A tyrosine on one helix of the target, UPF0122 protein C7381_104121 from Tissierellia, lies amid a site of hydrophobic and charged side chains. The binder is a nanobody, numbered sequentially rather than by an antibody scheme. All structures and binding outcomes here are predicted, not measured.

Target: MIEYFELGRLYDFYKELLTDRQREALDLYYNDDLTMIEIAEELGISKQAVSTNIKNGVSNLEKFEENLKLARNYYIIESAKDKLENLYNNSVKKKDLPTDVEEEIFAILSMLDEI

Starting binder: EVQLLESGGGLVQAGDSLRLSCAASGRTLSIYVMGWFRQAPGKEREFVAAINLSGGSTYYADSVKGRFTISRDNAKNTVYLQMNSLKPEDTAIYYCAAGYFTRSSRAGLPDVYLYWGQGTQVTVSS

Folding the sequences together gives this model.
């Protein structure tokens, strides 16, 4: 069972792996809130083709996340960064950790910022 | 793909209540905006009610406001339509639908819903 993530997050991570038509249709549907008829007019294709591209695009995004877990891993990394930032900021304010520990936490935060 | 199955329809008397259920399989409903539509013989499919992902926002057609309540139970993967004070003009096939659209102003438009159930018949006699 794959973890639930909002469609917008999956799209942001994986949109470049979709076909051009799937990406176009999904962007118009989800980000621009167009109806399938409006998308069909915009792209010059049938309404059925729009529906197919949207459904297949969503299925692909879910399959990509199931196999690659970029959204899941991003969430974990961001949560870890938040905890380390709080620890670092609290330690600097209250001076309750050795300096070498504070420096190592800062170095780790710098490494995580490069991701 | 999600598959939607409506149940709970039947023959009732005017003034009675019914509760329709829409059970989903294949996907969790928590990712969808969910709606109910109905179609009476010889008429176009019309909007009845919709509910957002969290269940915090609900929308109703004027003809059913105060009588119908849409709700969702994401743990049971089910959406409900509680129909009270039923009238003969509520007679129709009721359809459950799901979509990913983000703007609630679109919730009354059938064309934003990607997935549809087969429908359940509700008949209200006088």
């Amino acid at each position: 069972m794959i973890e639930y993530f909002e469609l917008g997050r999956l799209y942001d991570f994986y949109k470049e792996l979709l076909t051009d038509r799937q990406r176009e249709a999904l962007d118009l549907y989800y980000n621009d809130d167009l109806t399938m008829i409006e998308i069909a007019e915009e792209l010059g294709i049938s309404k059925q083709a729009v529906s197919t591209n949207i459904k297949n695009g969503v299925s692909n995004l879910e399959k990509f996340e199931e196999n690659l877990k970029l959204a899941r891993n991003y969430y974990i990394i961001e949560s870890a960064k938040d905890k380390l930032e709080n620890l670092y900021n609290n330690s600097v304010k209250k001076k309750d950790l050795p300096t070498d520990v504070e420096e190592e936490i800062f170095a780790i935060l710098s490494m995580l910022d490069e991701i | 793909e999600v598959q939607l199955l409506e149940s709970g329809g039947g023959l009732v008397q005017a003034g009675d209540s019914l509760r329709l259920s829409c059970a989903a399989s294949g996907r969790t409903l928590s990712i969808y905006v969910m709606g109910w539509f109905r179609q009476a013989p010889g008429k176009e499919r019309e909007f009845v009610a919709a509910i957002n992902l969290s269940g915090g926002s609900t929308y109703y057609a004027d003809s059913v406001k105060g009588r119908f309540t849409i709700s969702r139970d994401n743990a049971k993967n089910t959406v409900y339509l509680q129909m009270n004070s039923l009238k003969p003009e509520d007679t129709a096939i009721y359809y459950c639908a799901a979509g990913y659209f983000t703007r609630s102003s679109r919730a009354g438009l059938p064309d934003v819903y990607l997935y549809w159930g087969q429908g359940t018949q509700v008949t209200v006699s006088s």

## Step 1: position 29

Problem: The binder's Leu29, in CDR1, has no steady target contact. True or false: phenylalanine in its place would cost some binding.

Solution: False; predicted binding improves, and the change stays. Phe29 makes no steady contact either, so the effect may be indirect.

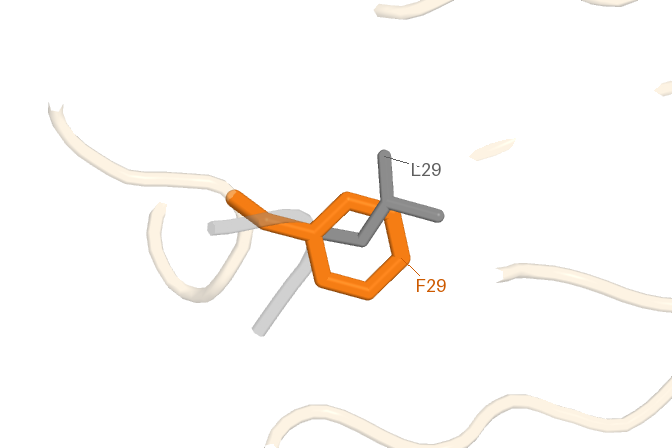
Phenylalanine in place of Leu29, old side chain gray and new orange; target residues, blue in close-ups, are too distant to draw. Only one of the repeated predictions is pictured each time, with dashes for its possible hydrogen bonds; a bond that most other predictions lack is treated as absent in the text.

## Step 2: positions 32 and 99

Problem: The binder's Tyr32 (CDR1) grazes target Val58, and Gly99 (CDR3) grazes target Tyr29. True or false: with glutamate in place of Tyr32 and tyrosine in place of Gly99, it binds less well.

Solution: True, predicted binding falls, and both are dropped. The new residues only brush the target and the pose shifts; either could be responsible.

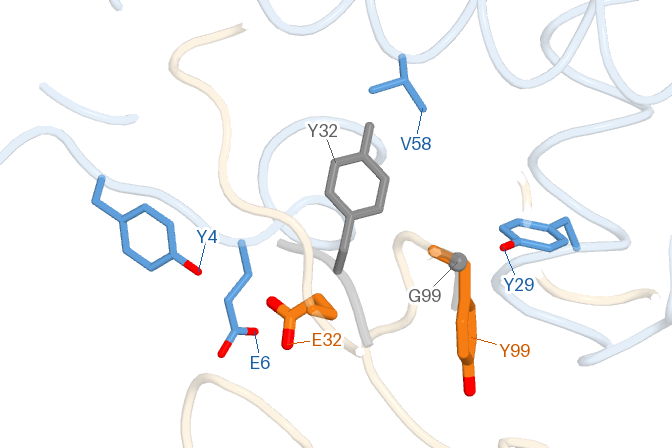
Glutamate at 32 and tyrosine at 99, with target Tyr4, Glu6, Tyr29 and Val58.

## Step 3: position 33

Problem: The binder's Val33, in CDR1, lacks steady target contact. True or false: threonine in its place would outperform the best design so far.

Solution: True in the prediction, so it stays. Thr33 also lacks contact, though binder Glu1 gains a salt bridge to target Lys55. The cause is unclear.

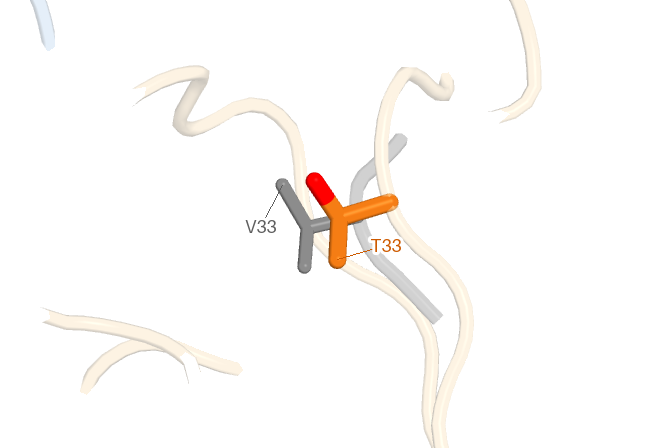
Threonine in place of Val33, with no target residue close enough to draw.

## Step 4: positions 30 and 103

Problem: The binder's Ser30 (CDR1) touches target Leu7 and hydrogen-bonds to Glu62; Arg103 (CDR3) forms a salt bridge with target Asp33. Would leucine in place of Ser30 and asparagine in place of Arg103 mature affinity?

Solution: Yes, predicted affinity rises, and both stay. Leu30 nestles against target Phe5, Leu7, Leu10 and Glu62, while Asn103 touches Asp33 without the bridge. Covering that largely hydrophobic patch may help, though neither change is isolated.

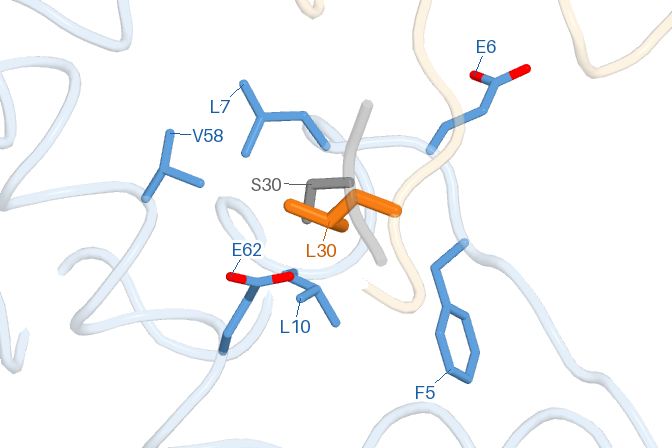
Leucine in place of Ser30, with target Phe5, Leu7, Leu10 and Glu62.

## Step 5: position 29

Problem: The binder's Phe29 now rests against target Phe5, Leu10, Glu62, Glu65 and Glu66. Does tyrosine in its place compromise recognition?

Solution: No, predicted recognition is about the same, and Phe29 remains. Tyrosine keeps the glutamate contacts and a backbone bond to Phe5 but stops packing on Phe5 and Leu10, suggesting that packing is dispensable here.

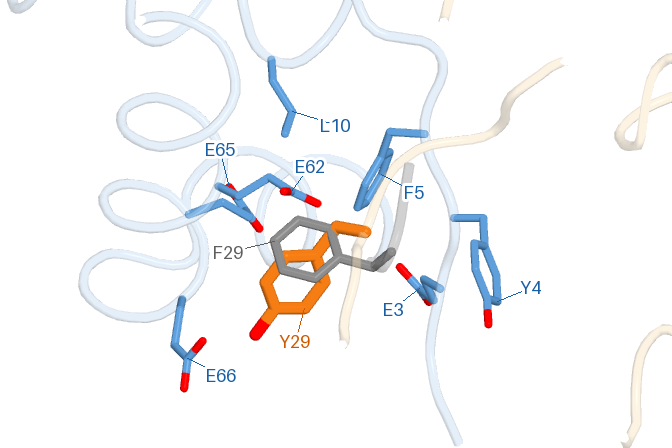
Tyrosine in place of Phe29, with target Phe5, Leu10, Glu62, Glu65 and Glu66.

## Step 6: positions 101 and 112

Problem: In CDR3, Phe101 grazes target Tyr29, while Val112 bonds to it through the backbone and leans on target Thr35. What happens with tyrosine in place of Phe101 and threonine in place of Val112?

Solution: Predicted binding gets much weaker, so both are discarded. Tyr101 reaches target Tyr30 and Asp33, but Thr112 loses the Thr35 contact. Either added hydroxyl might be poorly accommodated.

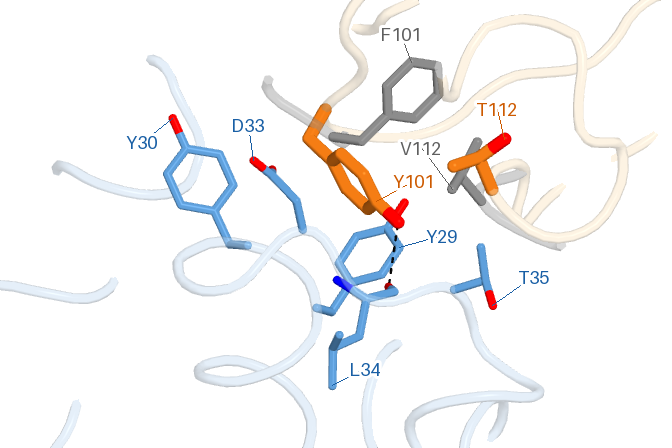
Tyrosine at 101 and threonine at 112, with target Tyr29, Tyr30, Asp33 and Thr35.

## Step 7: position 115

Problem: The binder's Tyr115, in CDR3, lies against target Lys55. True or false: glycine in its place would cost some binding.

Solution: True, the predicted loss is large, and Tyr115 remains. Glycine has no steady contact. The ring probably shelters the lysine's hydrocarbon stem, and glycine may also loosen the loop.

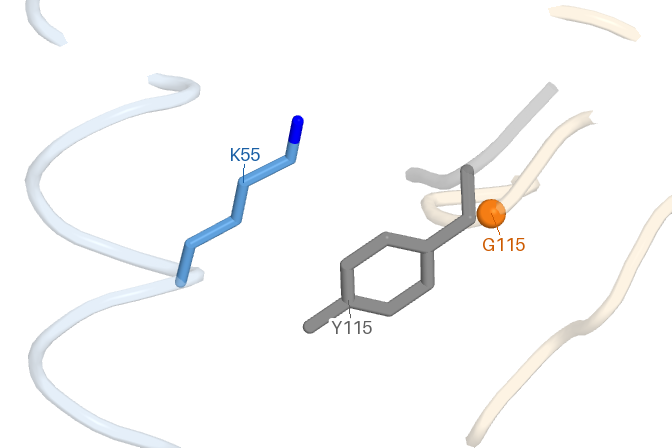
Glycine in place of Tyr115, with target Lys55.

## Step 8: positions 29 and 103

Problem: The binder's Phe29 contacts target Phe5, Leu10 and three glutamates; Asn103 touches target Asp33. True or false: with serine in place of Phe29 and arginine in place of Asn103, it binds less well.

Solution: False; predicted binding is similar, and neither is adopted. Ser29 hydrogen-bonds to target Glu62, and Arg103 restores the Asp33 bridge. Both positions may be tolerant, or the effects may cancel.

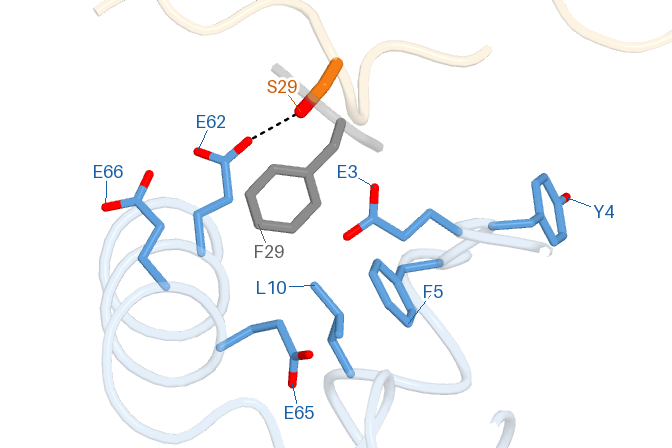
Serine in place of Phe29, with target Phe5, Leu10 and Glu62.

## Step 9: positions 30 and 100

Problem: The binder's Leu30 covers the patch around target Leu7; Tyr100 (CDR3) contacts target Leu7, Val58 and Tyr29. True or false: isoleucine in place of Leu30 and arginine in place of Tyr100 would outperform the best design so far.

Solution: False, the pair is predicted to do far worse and is dropped. No reliable pose emerges, so the contacts are unknown. A charge among hydrophobic residues could be costly, as could isoleucine's different branching.

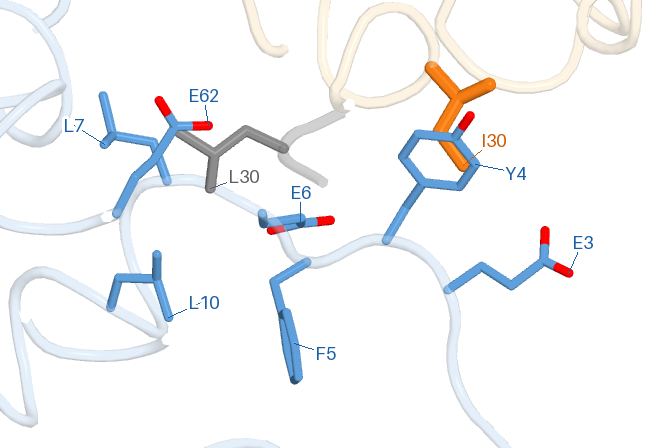
Isoleucine in place of Leu30, overlaid on the earlier pose, with target Phe5, Leu7 and Leu10.

## Step 10: positions 29 and 55

Problem: The binder's Phe29 spans target Phe5, Leu10 and the glutamates; Gly55 (CDR2) has no steady contact. Would lysine in place of Phe29 and aspartate in place of Gly55 mature affinity?

Solution: Yes, modelled affinity improves, and both stay. Lys29 touches only target Phe5, and Asp55 makes no steady contact. Binder Arg27 regains a salt bridge to target Glu66. Positive charge may suit this acidic area, but credit cannot be assigned.

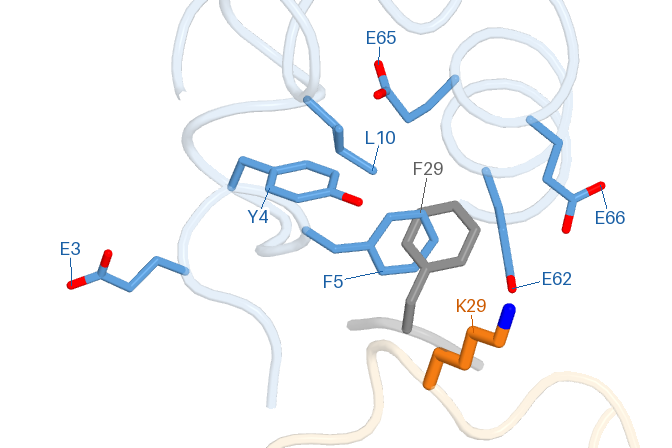
Lysine in place of Phe29, with target Phe5, Glu62, Glu65 and Glu66.

## Step 11: position 106

Problem: The binder's Arg106, in CDR3, pairs with target Glu38 and hydrogen-bonds to the backbone of target Asp33. Does valine in its place compromise recognition?

Solution: Yes, severely in the prediction, so Arg106 remains. Valine only skims Asp33, and the pose shifts. Arginine's reach and charge probably anchor the loop.

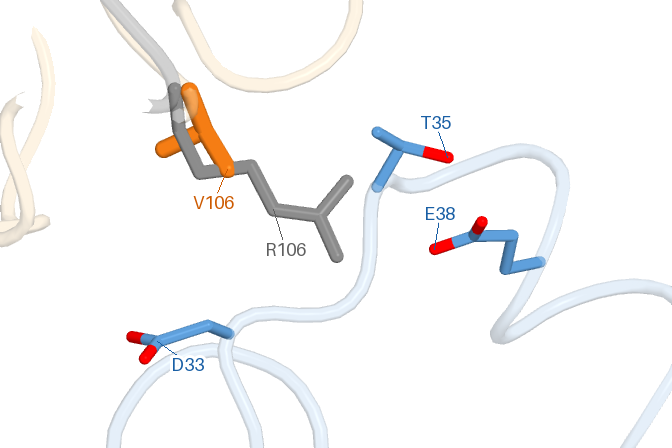
Valine in place of Arg106, with target Asp33, Thr35 and Glu38.

## Step 12: positions 101 and 111

Problem: The binder's Phe101 now rests on target Tyr29; Asp111 (CDR3) pairs with target Lys47 and contacts Thr35, Met36 and Ile37. What happens with leucine in place of Phe101 and alanine in place of Asp111?

Solution: Predicted binding drops sharply, and neither is kept. Backbone bonds survive, but Leu101 loses the Tyr29 packing and Ala111 the salt bridge. Either loss could matter.

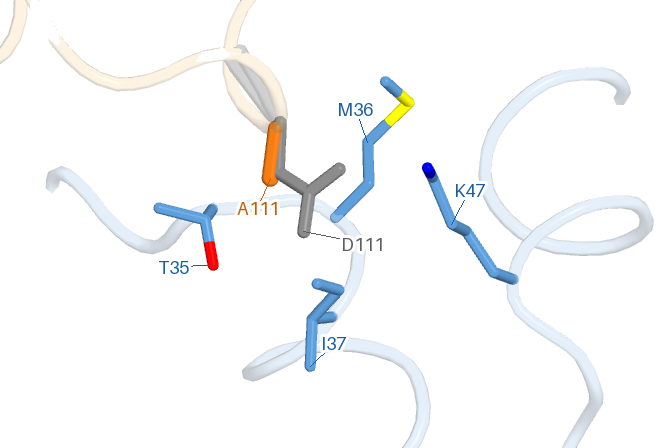
Alanine in place of Asp111, with target Thr35, Met36, Ile37 and Lys47.

## Step 13: positions 114 and 115

Problem: The binder's Leu114 (CDR3) sits among target Tyr29, Met36, Ser51, Ile54 and Lys55, which Tyr115 also touches. True or false: isoleucine in place of Leu114 and arginine in place of Tyr115 would cost some binding.

Solution: True, much predicted binding is lost, and both are dropped. Ile114 misses Ser51, and Arg115 brings positive charge beside Lys55. Repulsion, poorer fit or both may be responsible.

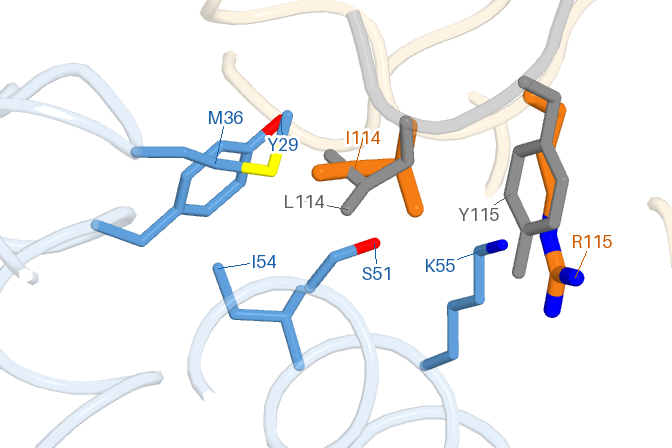
Isoleucine at 114 and arginine at 115, with target Tyr29, Met36, Ser51, Ile54 and Lys55.

## Step 14: positions 30 and 103

Problem: The binder's Leu30 contacts target Phe5, Glu6, Leu7, Leu10, Val58 and Glu62; Asn103 hydrogen-bonds to target Asp33. True or false: with serine in place of Leu30 and arginine in place of Asn103, it binds less well.

Solution: True, predicted binding weakens, so neither stays. Ser30 only hydrogen-bonds to Glu62, while Arg103 bridges to Asp33. Since Arg103 also features in the tie of step 8, lost leucine packing is the likelier cause.

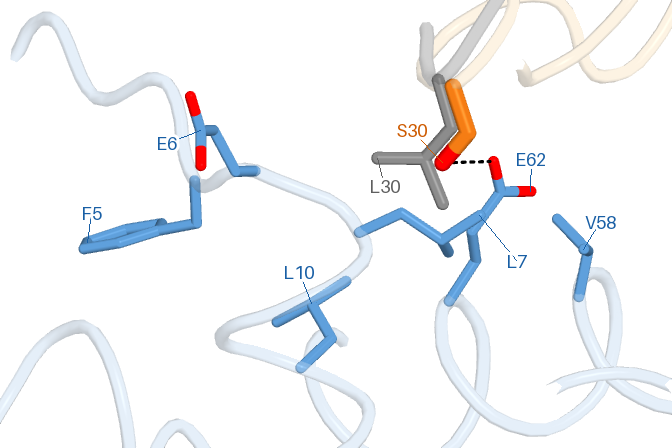
Serine in place of Leu30, with target Phe5, Leu7, Leu10, Val58 and Glu62.

## Step 15: position 100

Problem: The binder's Tyr100 touches target Leu7, Tyr29 and Val58. True or false: histidine in its place would outperform the best design so far.

Solution: False, the two roughly tie in the prediction, and Tyr100 remains. Histidine keeps the Leu7 and Val58 contacts and the backbone bond to Tyr29, so a smaller ring seems sufficient.

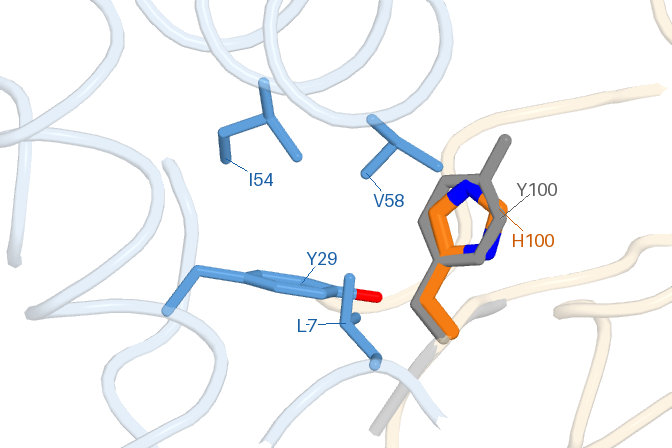
Histidine in place of Tyr100, with target Leu7, Tyr29, Ile54 and Val58.

## What the target wants

The best design overall comes from step 10 and carries Lys29, Leu30, Thr33, Asp55 and Asn103. It is predicted to bind far better than the start, with a confidently modelled interface.

Final binder: EVQLLESGGGLVQAGDSLRLSCAASGRTKLIYTMGWFRQAPGKEREFVAAINLSDGSTYYADSVKGRFTISRDNAKNTVYLQMNSLKPEDTAIYYCAAGYFTNSSRAGLPDVYLYWGQGTQVTVSS

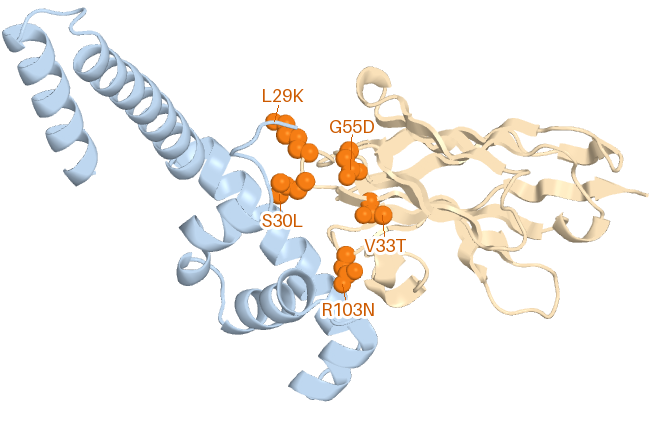
The final complex, target pale blue and binder pale orange, with changed side chains as orange spheres.

The predictions favor leucine at binder position 30 and a ring at 100, covering the hydrophobic patch around target Leu7 and Val58. They most clearly support Arg106 opposite target Glu38 and Tyr115 against target Lys55. Paired changes suggest also keeping Phe101, Val112 and Leu114 around target Tyr29, and Asp111 opposite target Lys47. Binder position 29 accepts varied side chains, and 103 seems not to need its salt bridge.

The predictions disfavor shrinking binder positions 106 or 115 and, less certainly, serine at 30, arginine at 100 or positive charge beside target Lys55.